Q: The target is a site-specific integrase from Polaribacter, possibly a single domain of it: MEKLTTLFLEERIHRKSSKILIKFNFNKKLLAFIRSIKGMYWSATLTAWYIEKSPENLELIYSSFKGLAIINNDKLNNNTKQQRNFNEGQKQLLNGYFKYLKGKRYSESTIKTYTFFVADFIDFHATKELVALTNRSVEEFLEVVFIKRNYSVSSQRQFISALKIFINYCPETNINDLVLERPKKSRKLPSVLSQE

The starting nanobody, numbered sequentially rather than by an antibody scheme, is: QVQLVETGGGLVQAGGSLRLSCAASGSTSSIMMMGWFRQAPGKEREFVATIYWNGGSAYYADSVKGRFTISRDNGKNMVYLQMHSLKPEDTAIYYCAAILPTSGSSDEDADYWGQGTQVTVSS

In silico complex, binder last:
């Protein structure tokens, strides 16, 4: 399997508006592709490619580089994080999950945290149908999130807990609850993080 | 519009070191990345290392990580490839390359190339 190059995204104010900055390791296909994107410019000063920040351009980046690169968006500001563009089915799904958590009498803090993690997971796989979600889909999400946000073992355990409840609420996925594992304490996954 | 001249190649025994230099001239303010590529006899040209012209972030092929270091000197428009722990399989013509944000055309990995400098590593 060919290793995918990582695109590093960062939000930055440049020329009076928010831009998405893009950097990546040398890759001939990615370079040719990014040169062809309308509205994408190179900044020697920022040492990055940039495009106007908008929901449309965020979706363009995610959809365009799907299968070509791994997106690292650690440096997109959480207070200005991308607007999620859920379709009506996805909105109904997430609202139902929220109500399901309330019905189980979880604390407001837990409901907020769990719904946030599951929304991120659905958004990460926004173009996949629920039946296409597998344990590999979970592993892919964890690898990106763990690298991008330097998440603690505690945060990853919370995500796994939220996902186990989601699977019970939404049995349409092919995610097997019994094989979901919590990340090991304090060690990075060396094969993913150390190979750059 | 960009001219690249490599120096520093030669013959070295396995385990030895060499430092390659690349002088850039012309429209150098347009350069996004500088890099080194190599071509062994009978093989396709392959990526070795690149560095952003302004920011200094460097990237390496897996086969050379930990042994080679790319660096630049902004004041002299120079890019260097410091090679350590050389192996016979590092024997190749090493090309300096410049990559611009816009391309005129091409299936090439880079927009401008030097003439190349031979590195030969004897066993």
């Amino acid at each position: 399997m060919e290793k995918l190059t990582t695109l590093f995204l960062e939000e930055r104010i440049h020329r009076k508006s928010s831009k998405i900055l893009i950097k990546f390791n040398f890759n001939k296909k990615l370079l040719a592709f990014i040169r062809s994107i309308k509205g994408m410019y190179w900044s020697a000063t920022l040492t990055a490619w940039y495009i106007e920040k908008s929901p449309e351009n965020l979706e363009l980046i995610y959809s365009s580089f799907k299968g070509l690169a791994i997106i690292n968006n650690d440096k997109l500001n959480n207070n200005t994080k991308q607007q999620r563009n859920f379709n009506e089915g996805q909105k109904q799904l997430l609202n139902g999950y929220f109500k399901y958590l309330k019905g189980k009498r979880y604390s407001e803090s837990t409901i907020k945290t769990y719904t946030f993690f599951v929304a991120d997971f659905i958004d990460f796989h926004a173009t996949k149908e629920l039946v296409a979600l597998t344990n590999r889909s979970v592993e892919e999400f964890l690898e990106v999130v763990f690298i991008k946000r330097n998440y603690s073992v505690s945060s990853q355990r919370q995500f796994i807990s939220a996902l186990k409840i989601f699977i019970n609420y939404c049995p349409e996925t092919n995610i097997n609850d019994l094989v979901l594992e919590r990340p090991k304490k304090s060690r990075k996954l060396p094969s993913v993080l150390s190979q750059e | 519009q960009v001219q690249l001249v490599e120096t520093g190649g030669g013959l070295v025994q396995a385990g030895g070191s060499l430092r390659l230099s690349c002088a850039a001239s012309g429209s150098t303010s347009s350069i996004m990345m500088m890099g080194w590529f190599r071509q062994a006899p009978g093989k396709e040209r392959e990526f070795v290392a690149t560095i952003y012209w302004n920011g200094g972030s460097a990237y390496y092929a897996d086969s050379v990580k930990g042994r080679f270091t790319i660096s630049r000197d902004n004041g002299k428009n120079m890019v260097y490839l410091q090679m350590h722990s050389l192996k016979p399989e590092d024997t190749a013509i090493y090309y300096c390359a410049a990559i611009l944000p816009t391309s005129g055309s091409s299936d090439e990995d880079a927009d401008y190339w030097g003439q190349g400098t031979q590195v030969t590593v004897s066993s």

A: All structures and binding effects here are computed, not measured in experiments.

Q: The first design puts aspartate in place of the binder's Tyr59 and glutamine in place of Asp111. Tyr59, in CDR2, rests against the target's Phe24 and Asn25, while Asp111, in CDR3, forms a salt bridge with the target's Arg35. Is the binder predicted to get stickier?

A: Yes, stickier, so this becomes the working design. Asp59 stays against Asn25 and hydrogen-bonds to it, Gln111 only grazes Arg35, and the binder's Met33 now meets the target's Phe26. A short polar side chain may suit the Asn25 loop, but neither replacement can be credited alone.

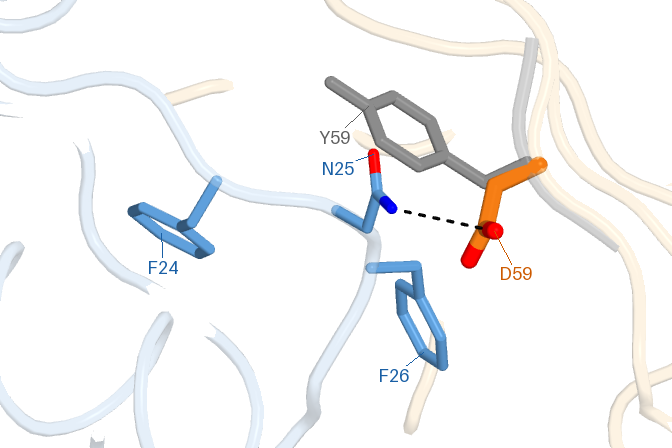
Aspartate in place of Tyr59 near the target's Phe24, Asn25 and Phe26, with the old side chain gray, the new one orange and target residues blue. Throughout, dashed lines are the polar contacts of just the one model drawn; only those that persist from model to model count as bonds in the text.

Q: Next come leucine in place of Tyr52, tyrosine in place of Leu100 and serine in place of Gly104. Tyr52, in CDR2, lies against the target's Trp42 and Thr47 and hydrogen-bonds to its Phe24 backbone. In CDR3, Leu100 bonds through its backbone to Arg35, and Gly104 has no lasting contact. True or false: predicted binding changes very little.

A: False; predicted binding improves, and all three are carried forward. Leu52 keeps only the Trp42 contact, Tyr100 retains the backbone bond, and Ser104 stays clear of the target. The binder's Asp59 shifts its hydrogen bond from Asn25 to the Phe26 backbone, and its Asp109 gains a backbone bond to Arg35. Leucine is a plausible hydrophobic partner for tryptophan, though the gain belongs to the group.

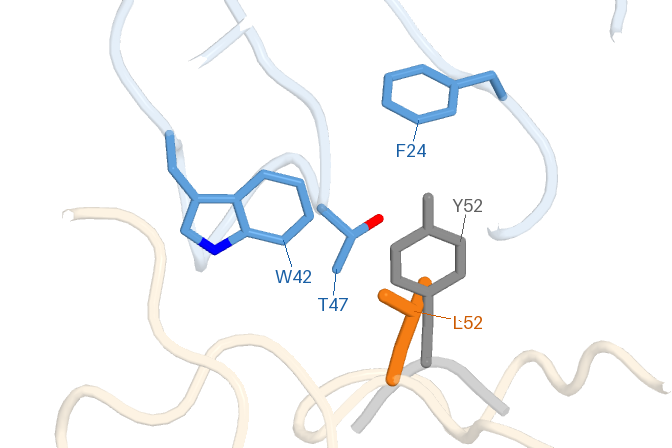
Leucine in place of Tyr52, with the target's Phe24, Trp42 and Thr47.

Q: Take glutamate in place of Asp109, the CDR3 residue whose backbone now bonds to Arg35. Does the model have this design gaining or losing affinity against the working design?

A: It loses predicted affinity, so Asp109 stays. Glu109 makes no sustained contact, while the binder's Ala110 settles against Arg35. The charge is unchanged, so the longer side chain may favor a different loop shape.

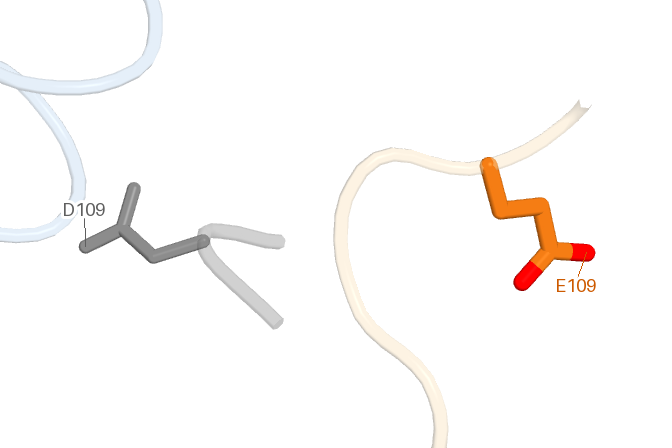
Glutamate in place of Asp109, with the previous binder overlaid on the new pose.

Q: Asn54, in CDR2, hydrogen-bonds to the backbone of the target's Ala44. Should tyrosine in place of Asn54 make the binder stickier?

A: No, it is modelled as less sticky and is dropped. Tyr54 leans on Ala44 without the hydrogen bond. A compact amide probably suits this loop's backbone better than a bulky ring does.

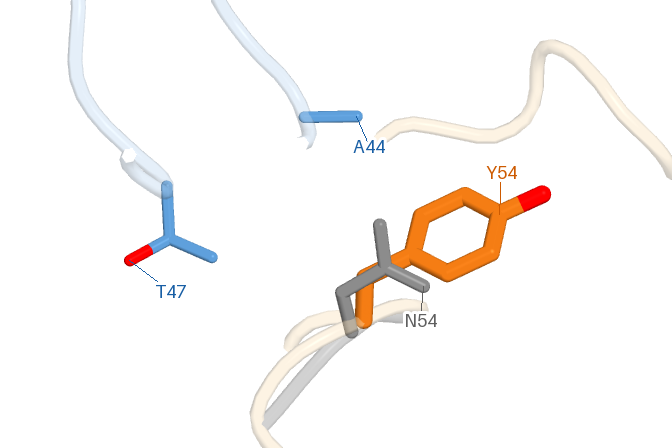
Tyrosine in place of Asn54, beside the target's Ala44 and Thr47.

Q: In the working design, Gln111 has no persistent target contact. True or false: tyrosine in place of Gln111 makes little difference to computed binding.

A: False; computed binding improves, and Tyr111 joins the working design. It lies against the target's helical Lys28, and the binder's Glu108 forms a salt bridge with that lysine. The ring likely covers lysine's hydrocarbon stem while leaving its charged tip free to pair. Asp109 loses its bond to Arg35, so that bond appears dispensable.

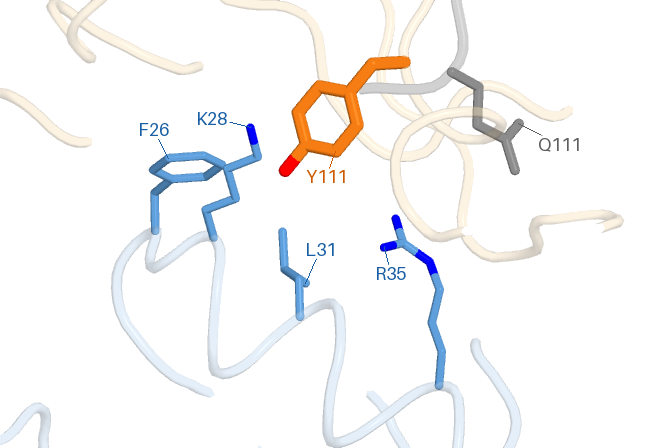
Tyrosine in place of Gln111, with the target's Phe26, Lys28, Leu31 and Arg35.

Q: Consider serine in place of Asp59 with isoleucine in place of Thr102. Asp59 touches Asn25 and bonds to the Phe26 backbone; Thr102, in CDR3, just brushes Arg35. Is affinity expected to rise or fall?

A: It is expected to fall, and neither is kept. Ser59 retains the hydrogen bond and rests on Phe26 instead of Asn25. Ile102 makes a backbone bond to Arg35, and the binder's Asp107 gains a salt bridge to it. These contacts look favorable and do not explain the loss.

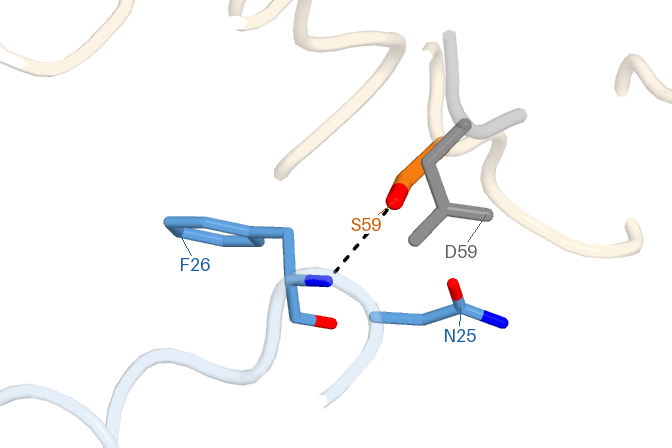
Serine in place of Asp59, next to the target's Asn25 and Phe26.

Q: Glu108 pairs with Lys28, and Tyr111 lies against it. Do arginine in place of Glu108 and histidine in place of Tyr111 give a stickier binder in the model?

A: No, a less sticky one by prediction, so the working design stands. Arg108 has no stable contact, His111 hardly reaches Lys28, and the binder's Asp107 leaves the target's Ala32. Putting a positive charge near lysine and shrinking the ring could both contribute.

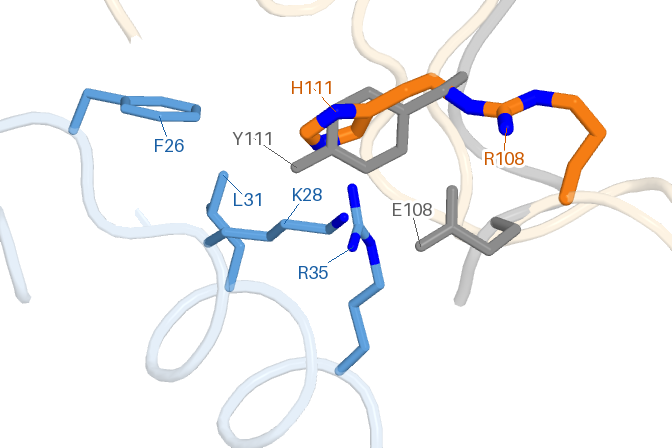
Histidine in place of Tyr111 and arginine in place of Glu108, with the target's Phe26, Lys28, Leu31 and Arg35.

Q: Another design has histidine in place of Asn54, proline in place of Tyr100 and leucine in place of Tyr111. The originals bond to Ala44, bond to Arg35 and cover Lys28, respectively. True or false: predicted binding hardly moves.

A: False; predicted binding deteriorates sharply, and the design is set aside. The model cannot place it reliably, so its contacts are unknown. Proline restricts the backbone and might distort CDR3 beside Arg35, but any of the three could be responsible.

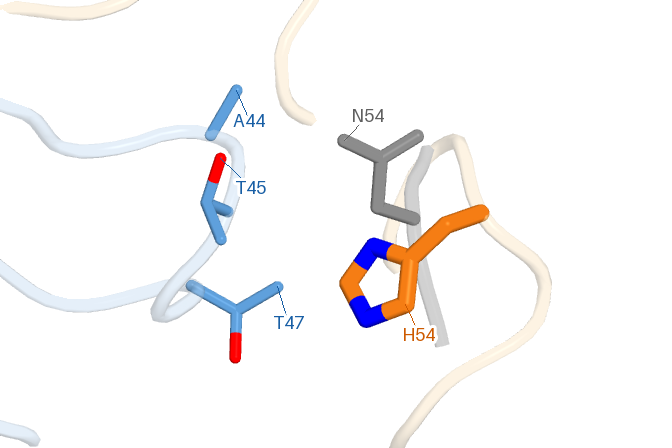
Histidine in place of Asn54, overlaid on the working design's pose near the target's Ala44, Thr45 and Thr47.

Q: What happens to computed affinity with tyrosine in place of Asp107, the CDR3 residue resting on the target's helical Ala32?

A: Computed affinity drops a long way, so Asp107 stays. Tyr107 finds no lasting partner, and the salt bridge from Glu108 to Lys28 disappears, although Asp59 gains contact with Phe26. The small acidic residue may help hold its neighbor in position on this positively charged helix.

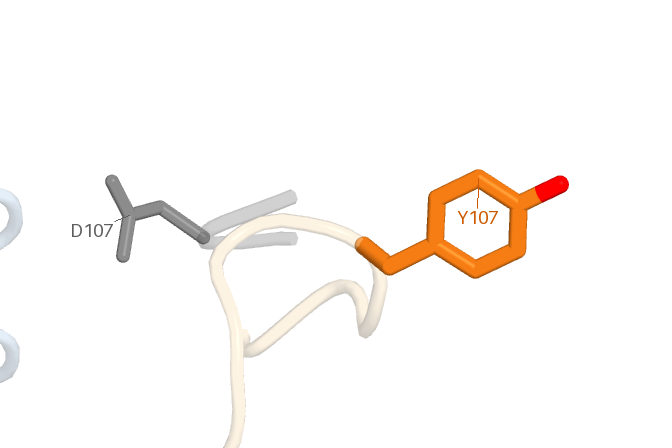
Tyrosine in place of Asp107, with the previous binder overlaid on the new pose.

Q: Met32, in CDR1, nestles against the target's Leu31, Trp42 and Trp49. Is the binder predicted to be stickier with isoleucine in place of Met32, valine in place of the Ala44-bonding Asn54, and leucine in place of Asp107 at Ala32?

A: No, it is predicted to be far less sticky, and none is adopted. No trustworthy binding arrangement emerges. Valine cannot make asparagine's side-chain hydrogen bond, leucine removes a charge, and isoleucine is stiffer than methionine, but their effects cannot be separated.

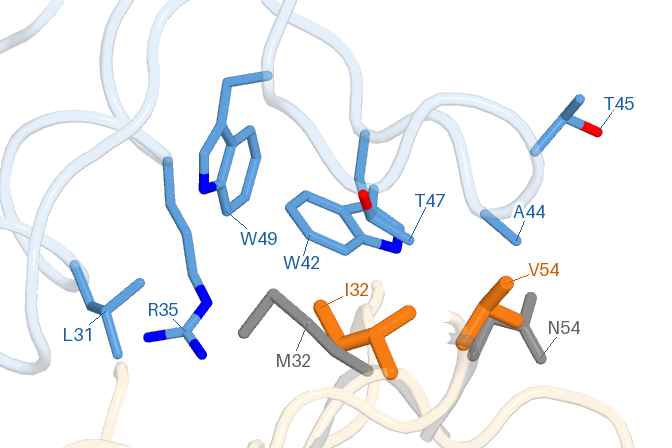
Isoleucine in place of Met32 and valine in place of Asn54, overlaid on the working design's pose with target residues including Leu31, Trp42, Ala44 and Trp49.

Q: In CDR3, Ile99 touches Phe26, Tyr100 and Pro101 make backbone bonds to Arg35, and Pro101 also lies on Trp42. True or false: modelled binding is much the same with proline in place of Ile99, phenylalanine in place of Tyr100 and glycine in place of Pro101.

A: False; modelled binding deteriorates greatly, and the working design is unchanged. The binder's position becomes uncertain. Moving the rigid proline and introducing flexible glycine could reshape the stretch that presents its backbone to Arg35.

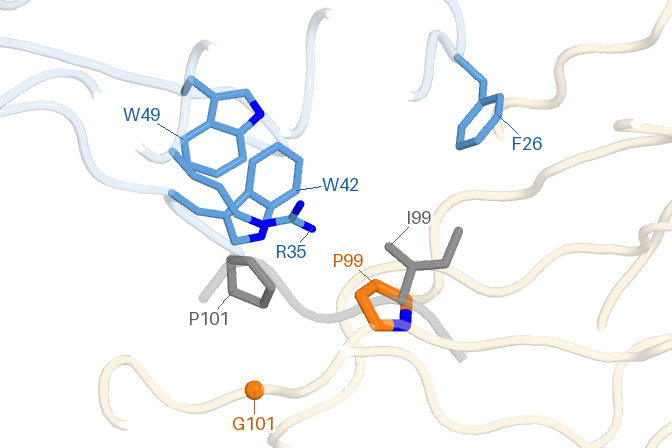
Proline in place of Ile99 and glycine in place of Pro101, overlaid on the working design's pose with the target's Phe26, Arg35, Trp42 and Trp49.

Q: Does tyrosine in place of Met32 alone, against Leu31, Trp42 and Trp49, gain or lose predicted affinity?

A: It loses a great deal of predicted affinity, so Met32 remains. There is no dependable model of the complex to inspect. Methionine's slim, flexible chain probably fits among these hydrophobic residues in a way a rigid ring cannot.

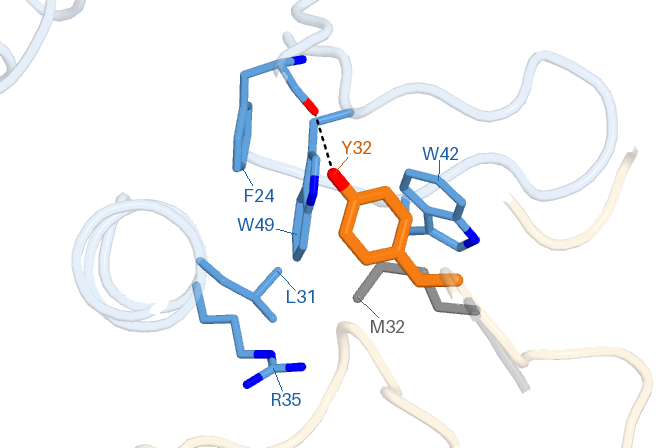
Tyrosine in place of Met32, with the target's Phe24, Leu31, Arg35, Trp42 and Trp49.

Q: Would leucine in place of Pro101, which lies on Trp42 and bonds to Arg35, be expected to make the binder stickier?

A: No, it is expected to be much less sticky, and proline is retained. The model settles on no convincing placement. Leucine is also hydrophobic, so proline's compact shape and hold on the backbone are probably what matter.

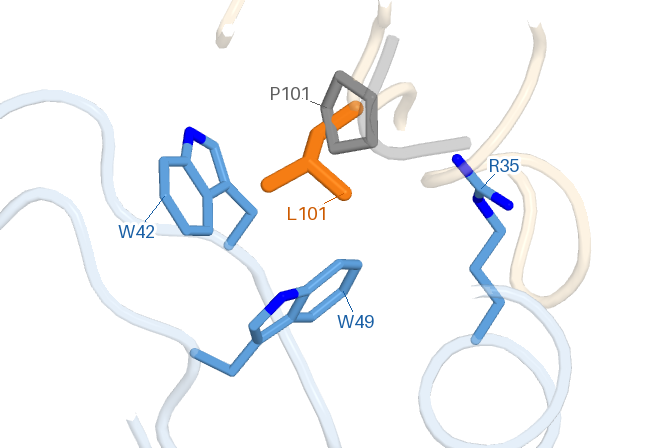
Leucine in place of Pro101, overlaid on the working design's pose with the target's Arg35, Trp42 and Trp49.

Q: Now pair leucine in place of Pro101 with leucine in place of Asp59, which touches Asn25 and bonds to the Phe26 backbone. True or false: computed binding stays close to the working design's.

A: False; computed binding is far weaker, and the pair is discarded. Its docking is too uncertain to show contacts. Leu59 lacks a hydrogen-bonding side chain, but Leu101 alone already brings a large predicted loss, so this says little about position 59.

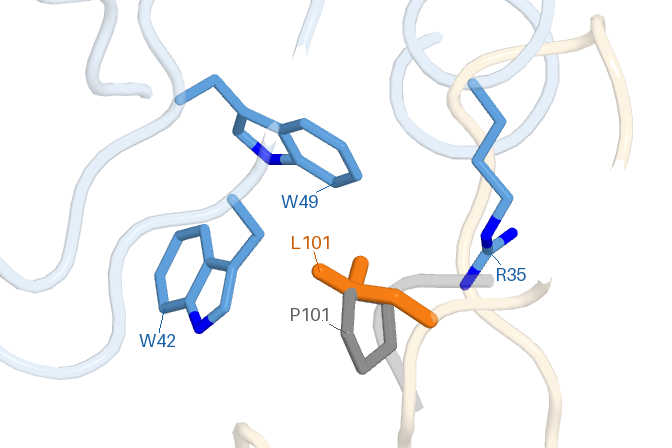
Leucine in place of Pro101 in the paired design, overlaid on the working design's pose with the target's Arg35, Trp42 and Trp49.

Q: Ile99 rests on Phe26, and Glu108 pairs with Lys28. Which way does predicted affinity go with threonine in place of Ile99 and tyrosine in place of Glu108?

A: The prediction goes steeply down, and both originals stay. The bound geometry is unresolved. Threonine offers Phe26 less hydrophobic surface, and tyrosine cannot form a salt bridge, so either might account for it.

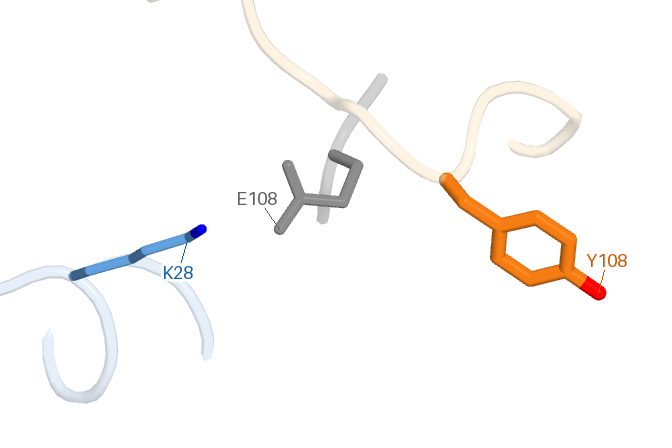
Tyrosine in place of Glu108, overlaid on the working design's pose beside the target's Lys28.

Q: Take phenylalanine in place of Met32, tyrosine in place of Ile99 and phenylalanine in place of Glu108. The originals meet the Leu31 and tryptophan patch, Phe26 and Lys28, respectively. Is the modelled binder stickier?

A: No, it is modelled as far less sticky and is not carried forward. No reliable complex is predicted. The rings may crowd the hydrophobic contacts, and the charge partner for Lys28 is gone, though no single cause is isolated.

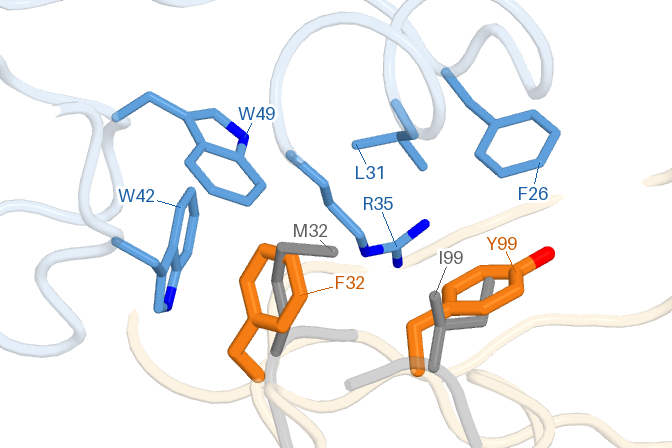
Phenylalanine in place of Met32 and tyrosine in place of Ile99, overlaid on the working design's pose with the target's Phe26, Leu31, Arg35, Trp42 and Trp49.

Q: Which design is best overall?

A: The fifth, which differs from the start by carrying Leu52, Asp59, Tyr100, Ser104 and Tyr111. Its predicted binding is far better than the starting nanobody's, with moderate confidence in the interface.

Its sequence is: QVQLVETGGGLVQAGGSLRLSCAASGSTSSIMMMGWFRQAPGKEREFVATILWNGGSADYADSVKGRFTISRDNGKNMVYLQMHSLKPEDTAIYYCAAIYPTSSSSDEDAYYWGQGTQVTVSS

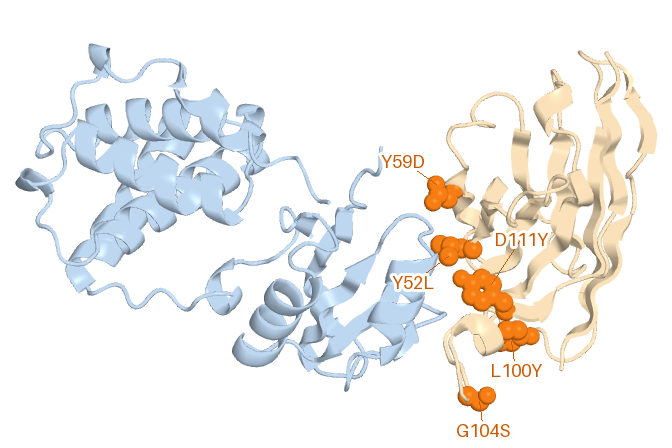
The whole final complex, with the target pale blue, the binder pale orange and side chains that differ from the start as orange spheres.

Q: What does this target want from a binder?

A: The predictions favor hydrophobic cover for the target's Phe26, supplied by the binder's Met33, Thr50, Ile99 and framework Phe37 and Phe47. The target's Leu31, Trp42 and Trp49 suit flexible Met32, with Leu52 and rigid Pro101 also against Trp42.

Around these, the predictions favor short polar side chains bonding to target backbone, Asn54 at Ala44 and Asp59 at Phe26, and a CDR3 shape that offers the backbone of positions 100 and 101 to Arg35. On the target's helix, they favor acidic Glu108 and aromatic Tyr111 at Lys28, with small Asp107 at Ala32.

They disfavor tyrosine at binder positions 32, 54 and 107, leucine at 101 and glutamate at 109. Replacing Ile99 or Glu108 also looks risky, although that evidence comes only from combined replacements.